Engineer: Which surface of the target does the binder cover?

Analyst: A mostly helical face of a bacterial virulence protein, with hydrophobic side chains bordered by charged ones. The structures and all effects on binding come from computational prediction, not measurement.

Engineer: Here is the target: MERNIIRIDEFGNVILPNDITNVWMNEAELLDLFGVTAPTIRAGIRALCKSDVLREYEIKRTIRLSDKCGMEFYNLEAIIALAFHIGTFGAMQMRNAVLKRLYLRKEKQAIFFSLGSADAGKTKYLS

And the starting minibinder: MSEKKANELIREIIRAITLYLEGPVSEEALIKVLEKFASEEIEPLRNKEAREFIKKLKKIKEQ

Predicted complex (target, then binder):
């Protein structure tokens, strides 16, 4: 299965892939990202599903590795929800990476709007 | 505010962020979701990390 994952480097920086639309991560990768144990991931997913914040059929996918073995993968929605559920350094860094990505998209939009927007030319500065 | 309503709002916020990052949701749509939460009679999310995230996001918007 071709997929992207979110990593945290040796300096504590979360690395988001350029193509975030194909993010799928298994439990071991989530443990590494968030710096937690497998029970913590499982409890987090269970709590989020019980509260109806996540719906398991929407966020989890099982891929068969063999006739007797499958592996479960979690999508970006689950990963973001976990980042808000878990209070670790890795979860904080994940939330910060999301903010950086959102800020960069906003900055690009503001540049385009300031070059071509009639409202930008008519709006007085307000303090 | 009921726990069910708070969880529905948290779900809406997480889905809006996810879909915005993936591309289907515009920045305008995401901002409307965040403003609905911020302007509602509903108190900030019970989840501390979610409240801090939204606070930081509003700060970026003001800049």
């Amino acid at each position: 299965m071709e997929r992207n994952i979110i990593r945290i480097d040796e300096f504590g920086n979360v690395i988001l892939p350029n193509d975030i639309t194909n993010v799928w991560m298994n439990e071991a990768e989530l443990l590494d990202l968030f710096g937690v144990t497998a029970p913590t991931i499982r409890a987090g997913i269970r709590a989020l599903c019980k509260s109806d914040v996540l719906r398991e059929y929407e966020i989890k996918r099982t891929i068969r590795l063999s006739d007797k073995c499958g592996m479960e993968f979690y999508n970006l929605e689950a990963i973001i929800a976990l980042a808000f559920h878990i209070g670790t350094f890795g979860a904080m860094q994940m939330r910060n990476a999301v903010l950086k990505r959102l800020y960069l998209r906003k900055e690009k939009q503001a540049i385009f709007f300031s070059l071509g927007s009639a409202d930008a030319g008519k709006t007085k500065y307000l303090s | 505010m009921s726990e069910k309503k708070a969880n529905e709002l948290i779900r809406e916020i997480i889905r809006a962020i996810t879909l915005y990052l993936e591309g289907p949701v515009s920045e305008e749509a995401l901002i409307k979701v965040l403003e609905k939460f911020a302007s509602e009679e509903i108190e900030p999310l019970r989840n501390k990390e979610a409240r801090e995230f939204i606070k930081k996001l509003k700060k970026i918007k003001e800049q």

Would R11K+E49L make the binder worse or better?

Analyst: Far worse, by prediction. In binder helix 1, R11 hydrogen-bonds to the target's V53 backbone and forms a salt bridge with E58, while E49 in helix 4 lies against target R95. The mutant has no reliable pose. Lysine may not reproduce arginine's hydrogen bonding, but either mutation could be responsible.

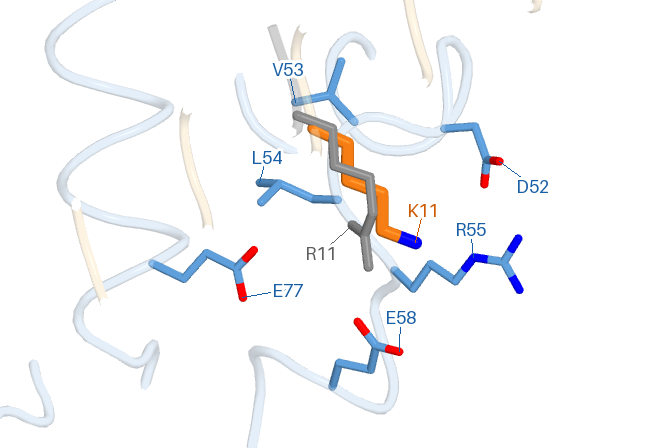
R11K near target V53, R55 and E58, with the old side chain gray, the new one orange and target residues blue. Only one of the repeated predictions is pictured each time, with dashes for its possible hydrogen bonds; the text goes by what most predictions agree on, which may be fewer bonds.

Engineer: Say whether R15Q+E22N raises binding.

Analyst: It doesn't; it lowers predicted binding. In helix 1, R15 pairs with target E58, and E22 rests against target T21 and L76. Glutamine gives up the positive charge and asparagine has less reach. Either might matter, but the new placement is too uncertain to tell.

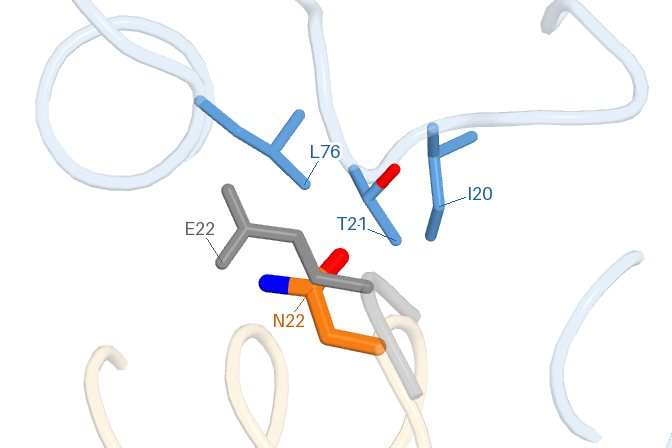
E22N beside target I20, T21 and L76.

Engineer: Could R11F+Y20E weaken the interaction?

Analyst: Yes, it likely weakens it severely. Phenylalanine cannot make R11's polar contacts, and glutamate replaces the helix 1 ring that lies against target L102 and R105. Both losses are plausible causes, though no dependable pose emerges.

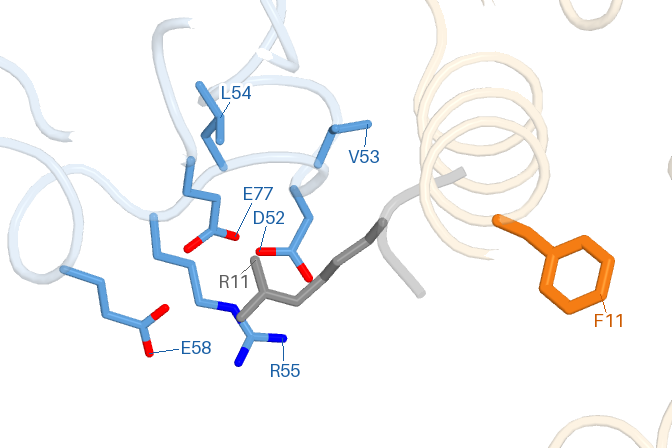
R11F laid onto the earlier design's pose, near target V53, R55 and E58.

Engineer: Is K56V+K61I likely to hurt the interaction?

Analyst: No, it should help. In helix 4, position 56 keeps its contact with target L99, and position 61 still only grazes target K106. Binder I14 also gains target F84. Valine may suit a leucine neighbor better than charged lysine does, though the contacts hardly explain the gain. Both mutations carry forward.

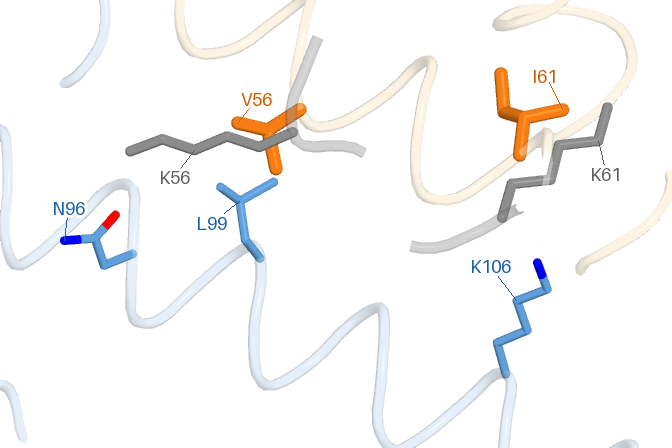
K56V+K61I with target N96, L99 and K106.

Engineer: Would K4R+R15K improve on that design or set it back?

Analyst: Neither; predicted binding is about the same. Helix 1 position 4 has no lasting target contact with either residue. K15 keeps the salt bridge to target E58 and adds E77, so either positive side chain seems to serve. The best design so far is unchanged.

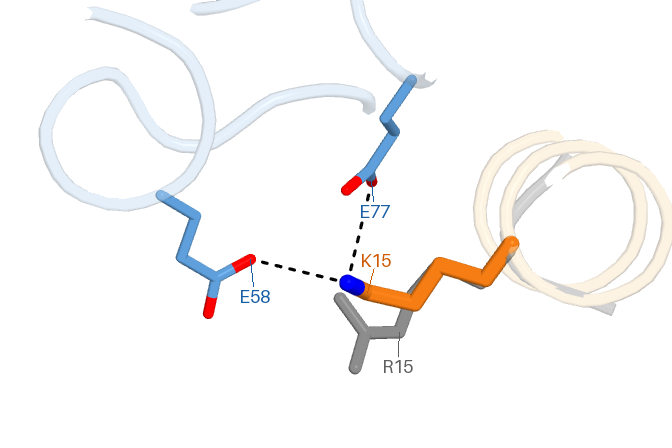
R15K with target E58 and E77.

Engineer: Does I14K+L30M+E49A raise binding?

Analyst: It doesn't; predicted binding falls sharply. Binder I14, midway along helix 1, sits against target I80, A81 and F84, where lysine would probably bury a charge. L30 in helix 2 only brushes target L102, and E49 meets R95. I suspect I14K, but the mutant has no trustworthy pose to check.

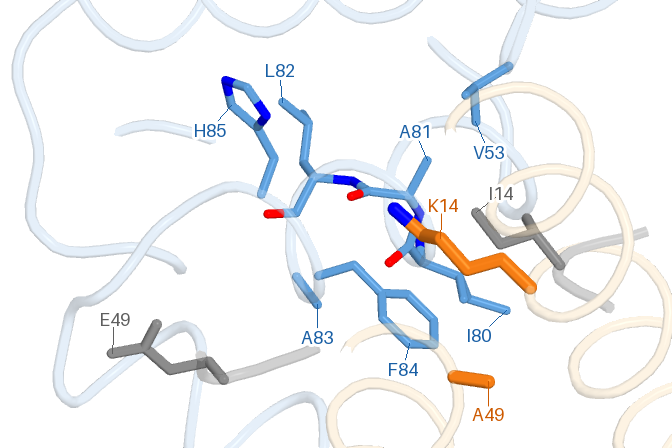
I14K and E49A laid onto the earlier design's pose, near target I80, A81 and F84.

Engineer: Could T18I+E27R weaken the interaction?

Analyst: Unlikely; it should strengthen it. In helix 1, I18 retains threonine's contacts with target L76 and E77 and adds I80, plausibly because a nonpolar branch replaces the hydroxyl. In helix 2, E27 lay against target K106, whereas R27 only skims K106 and Q109. Elsewhere, binder R11 gains a salt bridge to E77, while I10 loosens from V53. The pair carries forward, with the credit unresolved.

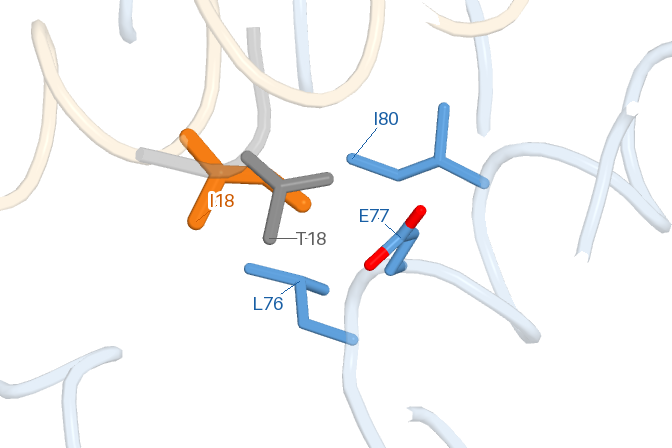
T18I with target L76, E77 and I80.

Engineer: Is E8R+F53S likely to hurt?

Analyst: Yes, it likely hurts a great deal. E8 in helix 1 has no stable target contact, but F53 in helix 4 nestles among target F84, R95, V98 and L99. Small, polar serine would presumably leave that space unfilled. The mutant's placement is uncertain.

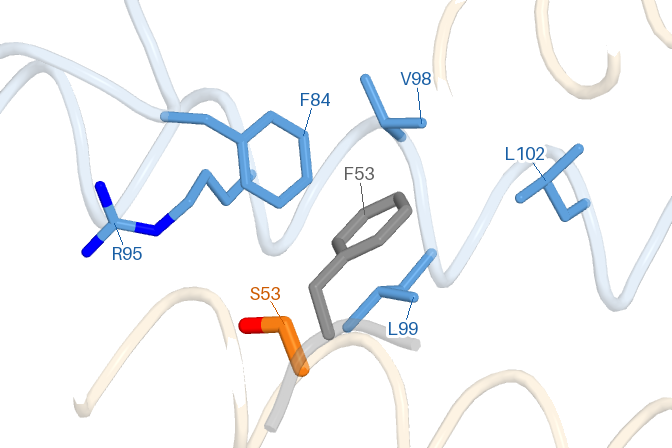
F53S with target F84, R95, V98 and L99.

Engineer: Would R15K+F53S+Q63N make it worse or better?

Analyst: Far worse, as modelled, and without a credible pose. R15 pairs with target E58 and E77, as lysine did earlier, and the binder's terminal Q63 hardly reaches target K106. That leaves the missing F53 ring as the likeliest cause.

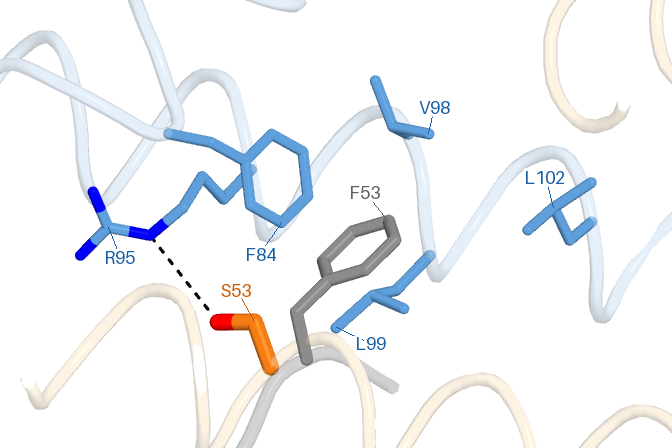
F53S amid target F84, V98, L99 and L102.

Engineer: Say whether I10L+R15K+E49Y raises binding.

Analyst: It does, in the prediction. In helix 1, I10 only grazed target V53, whereas L10 settles against V53 and F84. Y49 keeps glutamate's contact with target R95 and adds F84 and G87. K15 preserves the salt bridges to E58 and E77. Binder R11 loses its own bridges to those residues but hydrogen-bonds to the D52 backbone. Fuller nonpolar cover of F84 may explain the gain, and all three mutations join the best design so far.

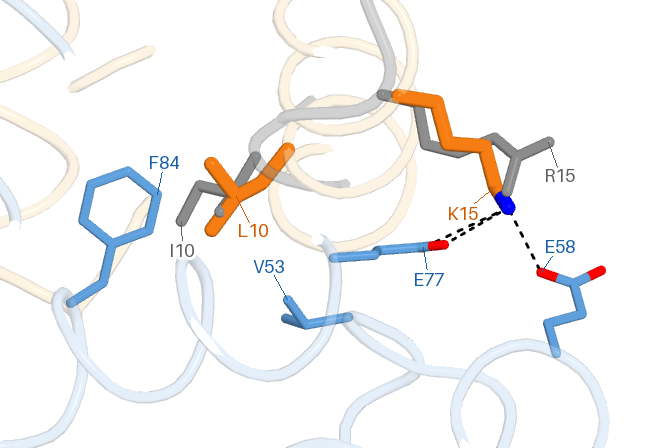
R15K and I10L with target V53, E58, E77 and F84.

Engineer: Could F53S+Q63N weaken that design?

Analyst: Yes, it likely weakens it greatly. Binder S53 still touches target F84 but loses R95, V98 and L99. N63 gains a backbone hydrogen bond with target K106, which apparently cannot make up for the lost packing.

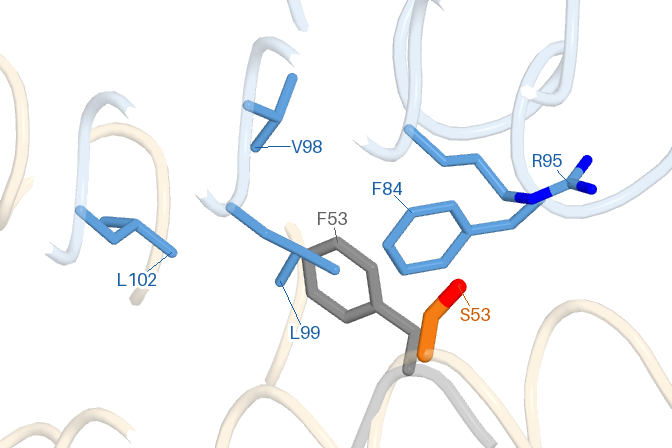
F53S facing target F84, R95, V98 and L99.

Engineer: Is K48P+F53S likely to hurt?

Analyst: Yes, a large loss is expected. Position 48, at the start of helix 4, has no persistent target contact as lysine or proline. S53 again retains only target F84, and binder L10 slips off that residue. Proline could alter the backbone, but the lost ring is the recurring suspect.

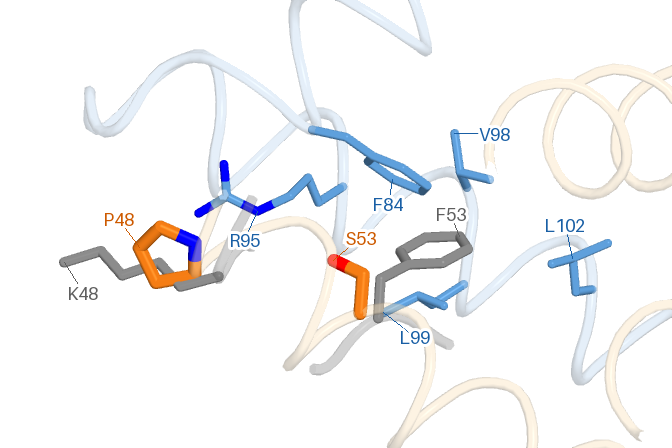
F53S and K48P, with target F84, R95, V98 and L99.

Engineer: Would E22S+F53S+L57T be worse or better?

Analyst: Far worse, by prediction. Binder E22 touches target I20 and T21, and L57, a turn beyond F53, touches L102. Making both helix 4 residues smaller and polar probably strips that helix's hydrophobic face, although the model cannot place this mutant reliably.

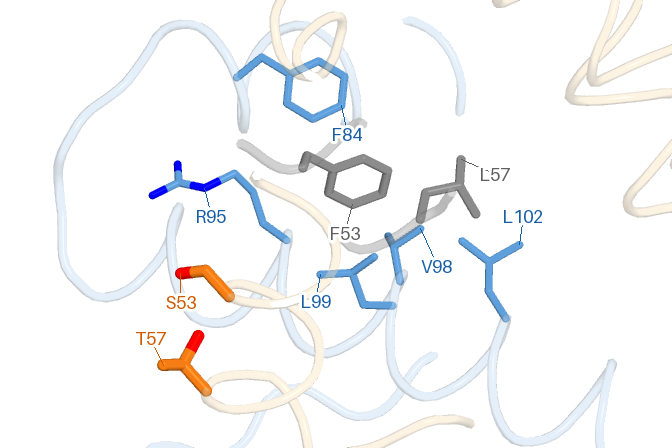
F53S and L57T laid onto the earlier design's pose, near target F84, L99 and L102.

Engineer: Does E8R+I54M raise binding?

Analyst: It doesn't; it lowers computed binding. Binder E8 now sits near the like-charged target D52, and R8 turns that into a salt bridge. In helix 4, I54 has no regular target contact, and M54 just brushes F84. These contacts don't explain the decline; a new salt bridge is no guarantee of a gain.

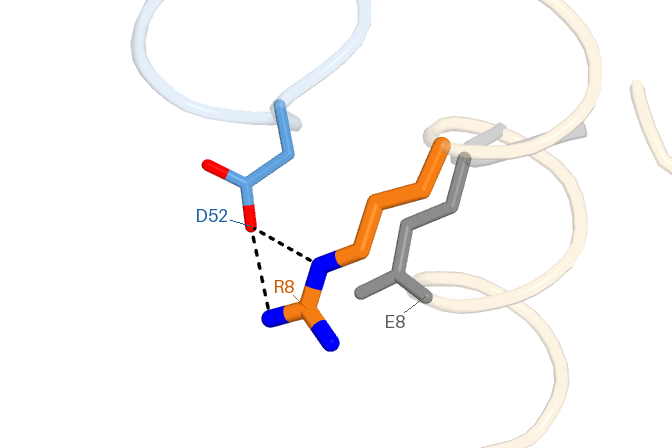
E8R beside target D52.

Engineer: Could N47L+A50L+F53R weaken the interaction?

Analyst: Yes, it likely weakens it drastically. Binder loop residue N47 hydrogen-bonds to the target's F84 backbone, which a leucine side chain cannot do. A50 in helix 4 fits against F84, where leucine may crowd it. R53 would bring a charge into a largely nonpolar site beside target R95. With no convincing pose, these remain inferences.

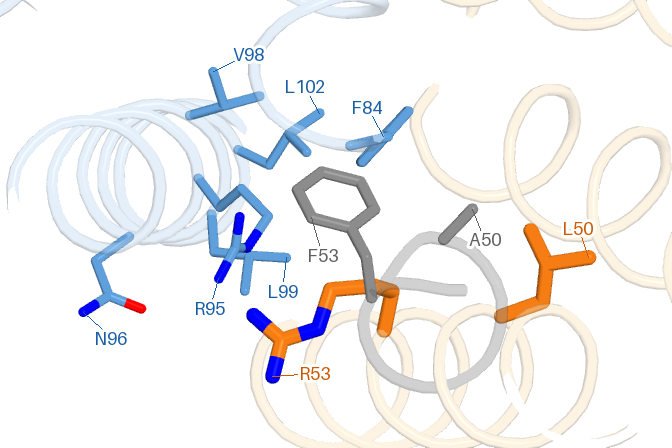
F53R and A50L laid onto the earlier design's pose, near target F84, R95 and L99.

Engineer: Is F53S+I54M likely to hurt?

Analyst: Yes, it should hurt badly. Binder S53 touches target F84 and hydrogen-bonds to R95, and M54 now lies against F84 too, but position 53 loses V98 and L99. F53S never appears alone, yet its large predicted losses with varied partners strongly suggest that the ring matters.

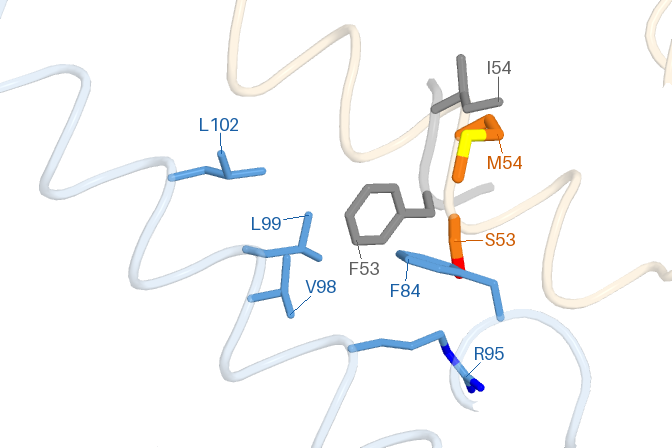
F53S and I54M with target F84, R95, V98 and L99.

Engineer: Which design is best overall?

Analyst: The one carrying I10L+R15K+T18I+E27R+E49Y+K56V+K61I. Its modelled interface is confident, and it is predicted to bind far better than the start.

Its sequence is: MSEKKANELLREIIKAIILYLEGPVSREALIKVLEKFASEEIEPLRNKYAREFIKVLKKIIEQ

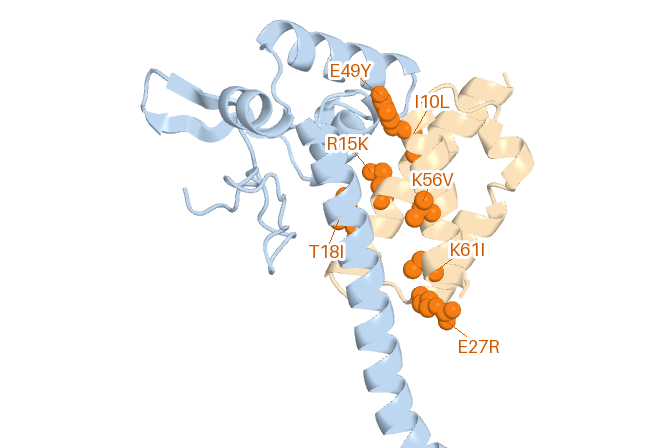
The final complex, with the target pale blue, the binder pale orange and side chains that differ from the start as orange spheres.

Engineer: What does this target want from a binder?

Analyst: The predictions favor nonpolar cover around target F84 and its neighbors. Binder helix 1 supplies L10, I14 and I18 along target V53, F84, I80 and L76, then Y20 and L21 against L102. Helix 4 supplies aromatic Y49 and F53, small A50, and aliphatic V56, L57 and I60, extending toward target L99 and Y103.

At the rim, they favor a positive side chain at binder position 15, facing target E58 and E77, and keeping R11 and N47, which hydrogen-bond to the target backbone. They argue against serine or arginine at 53, charge at 14 or 20, and trading hydrophobic packing for a polar contact. Because every mutant combines mutations, these single-position preferences are inferred, with F53 the best supported.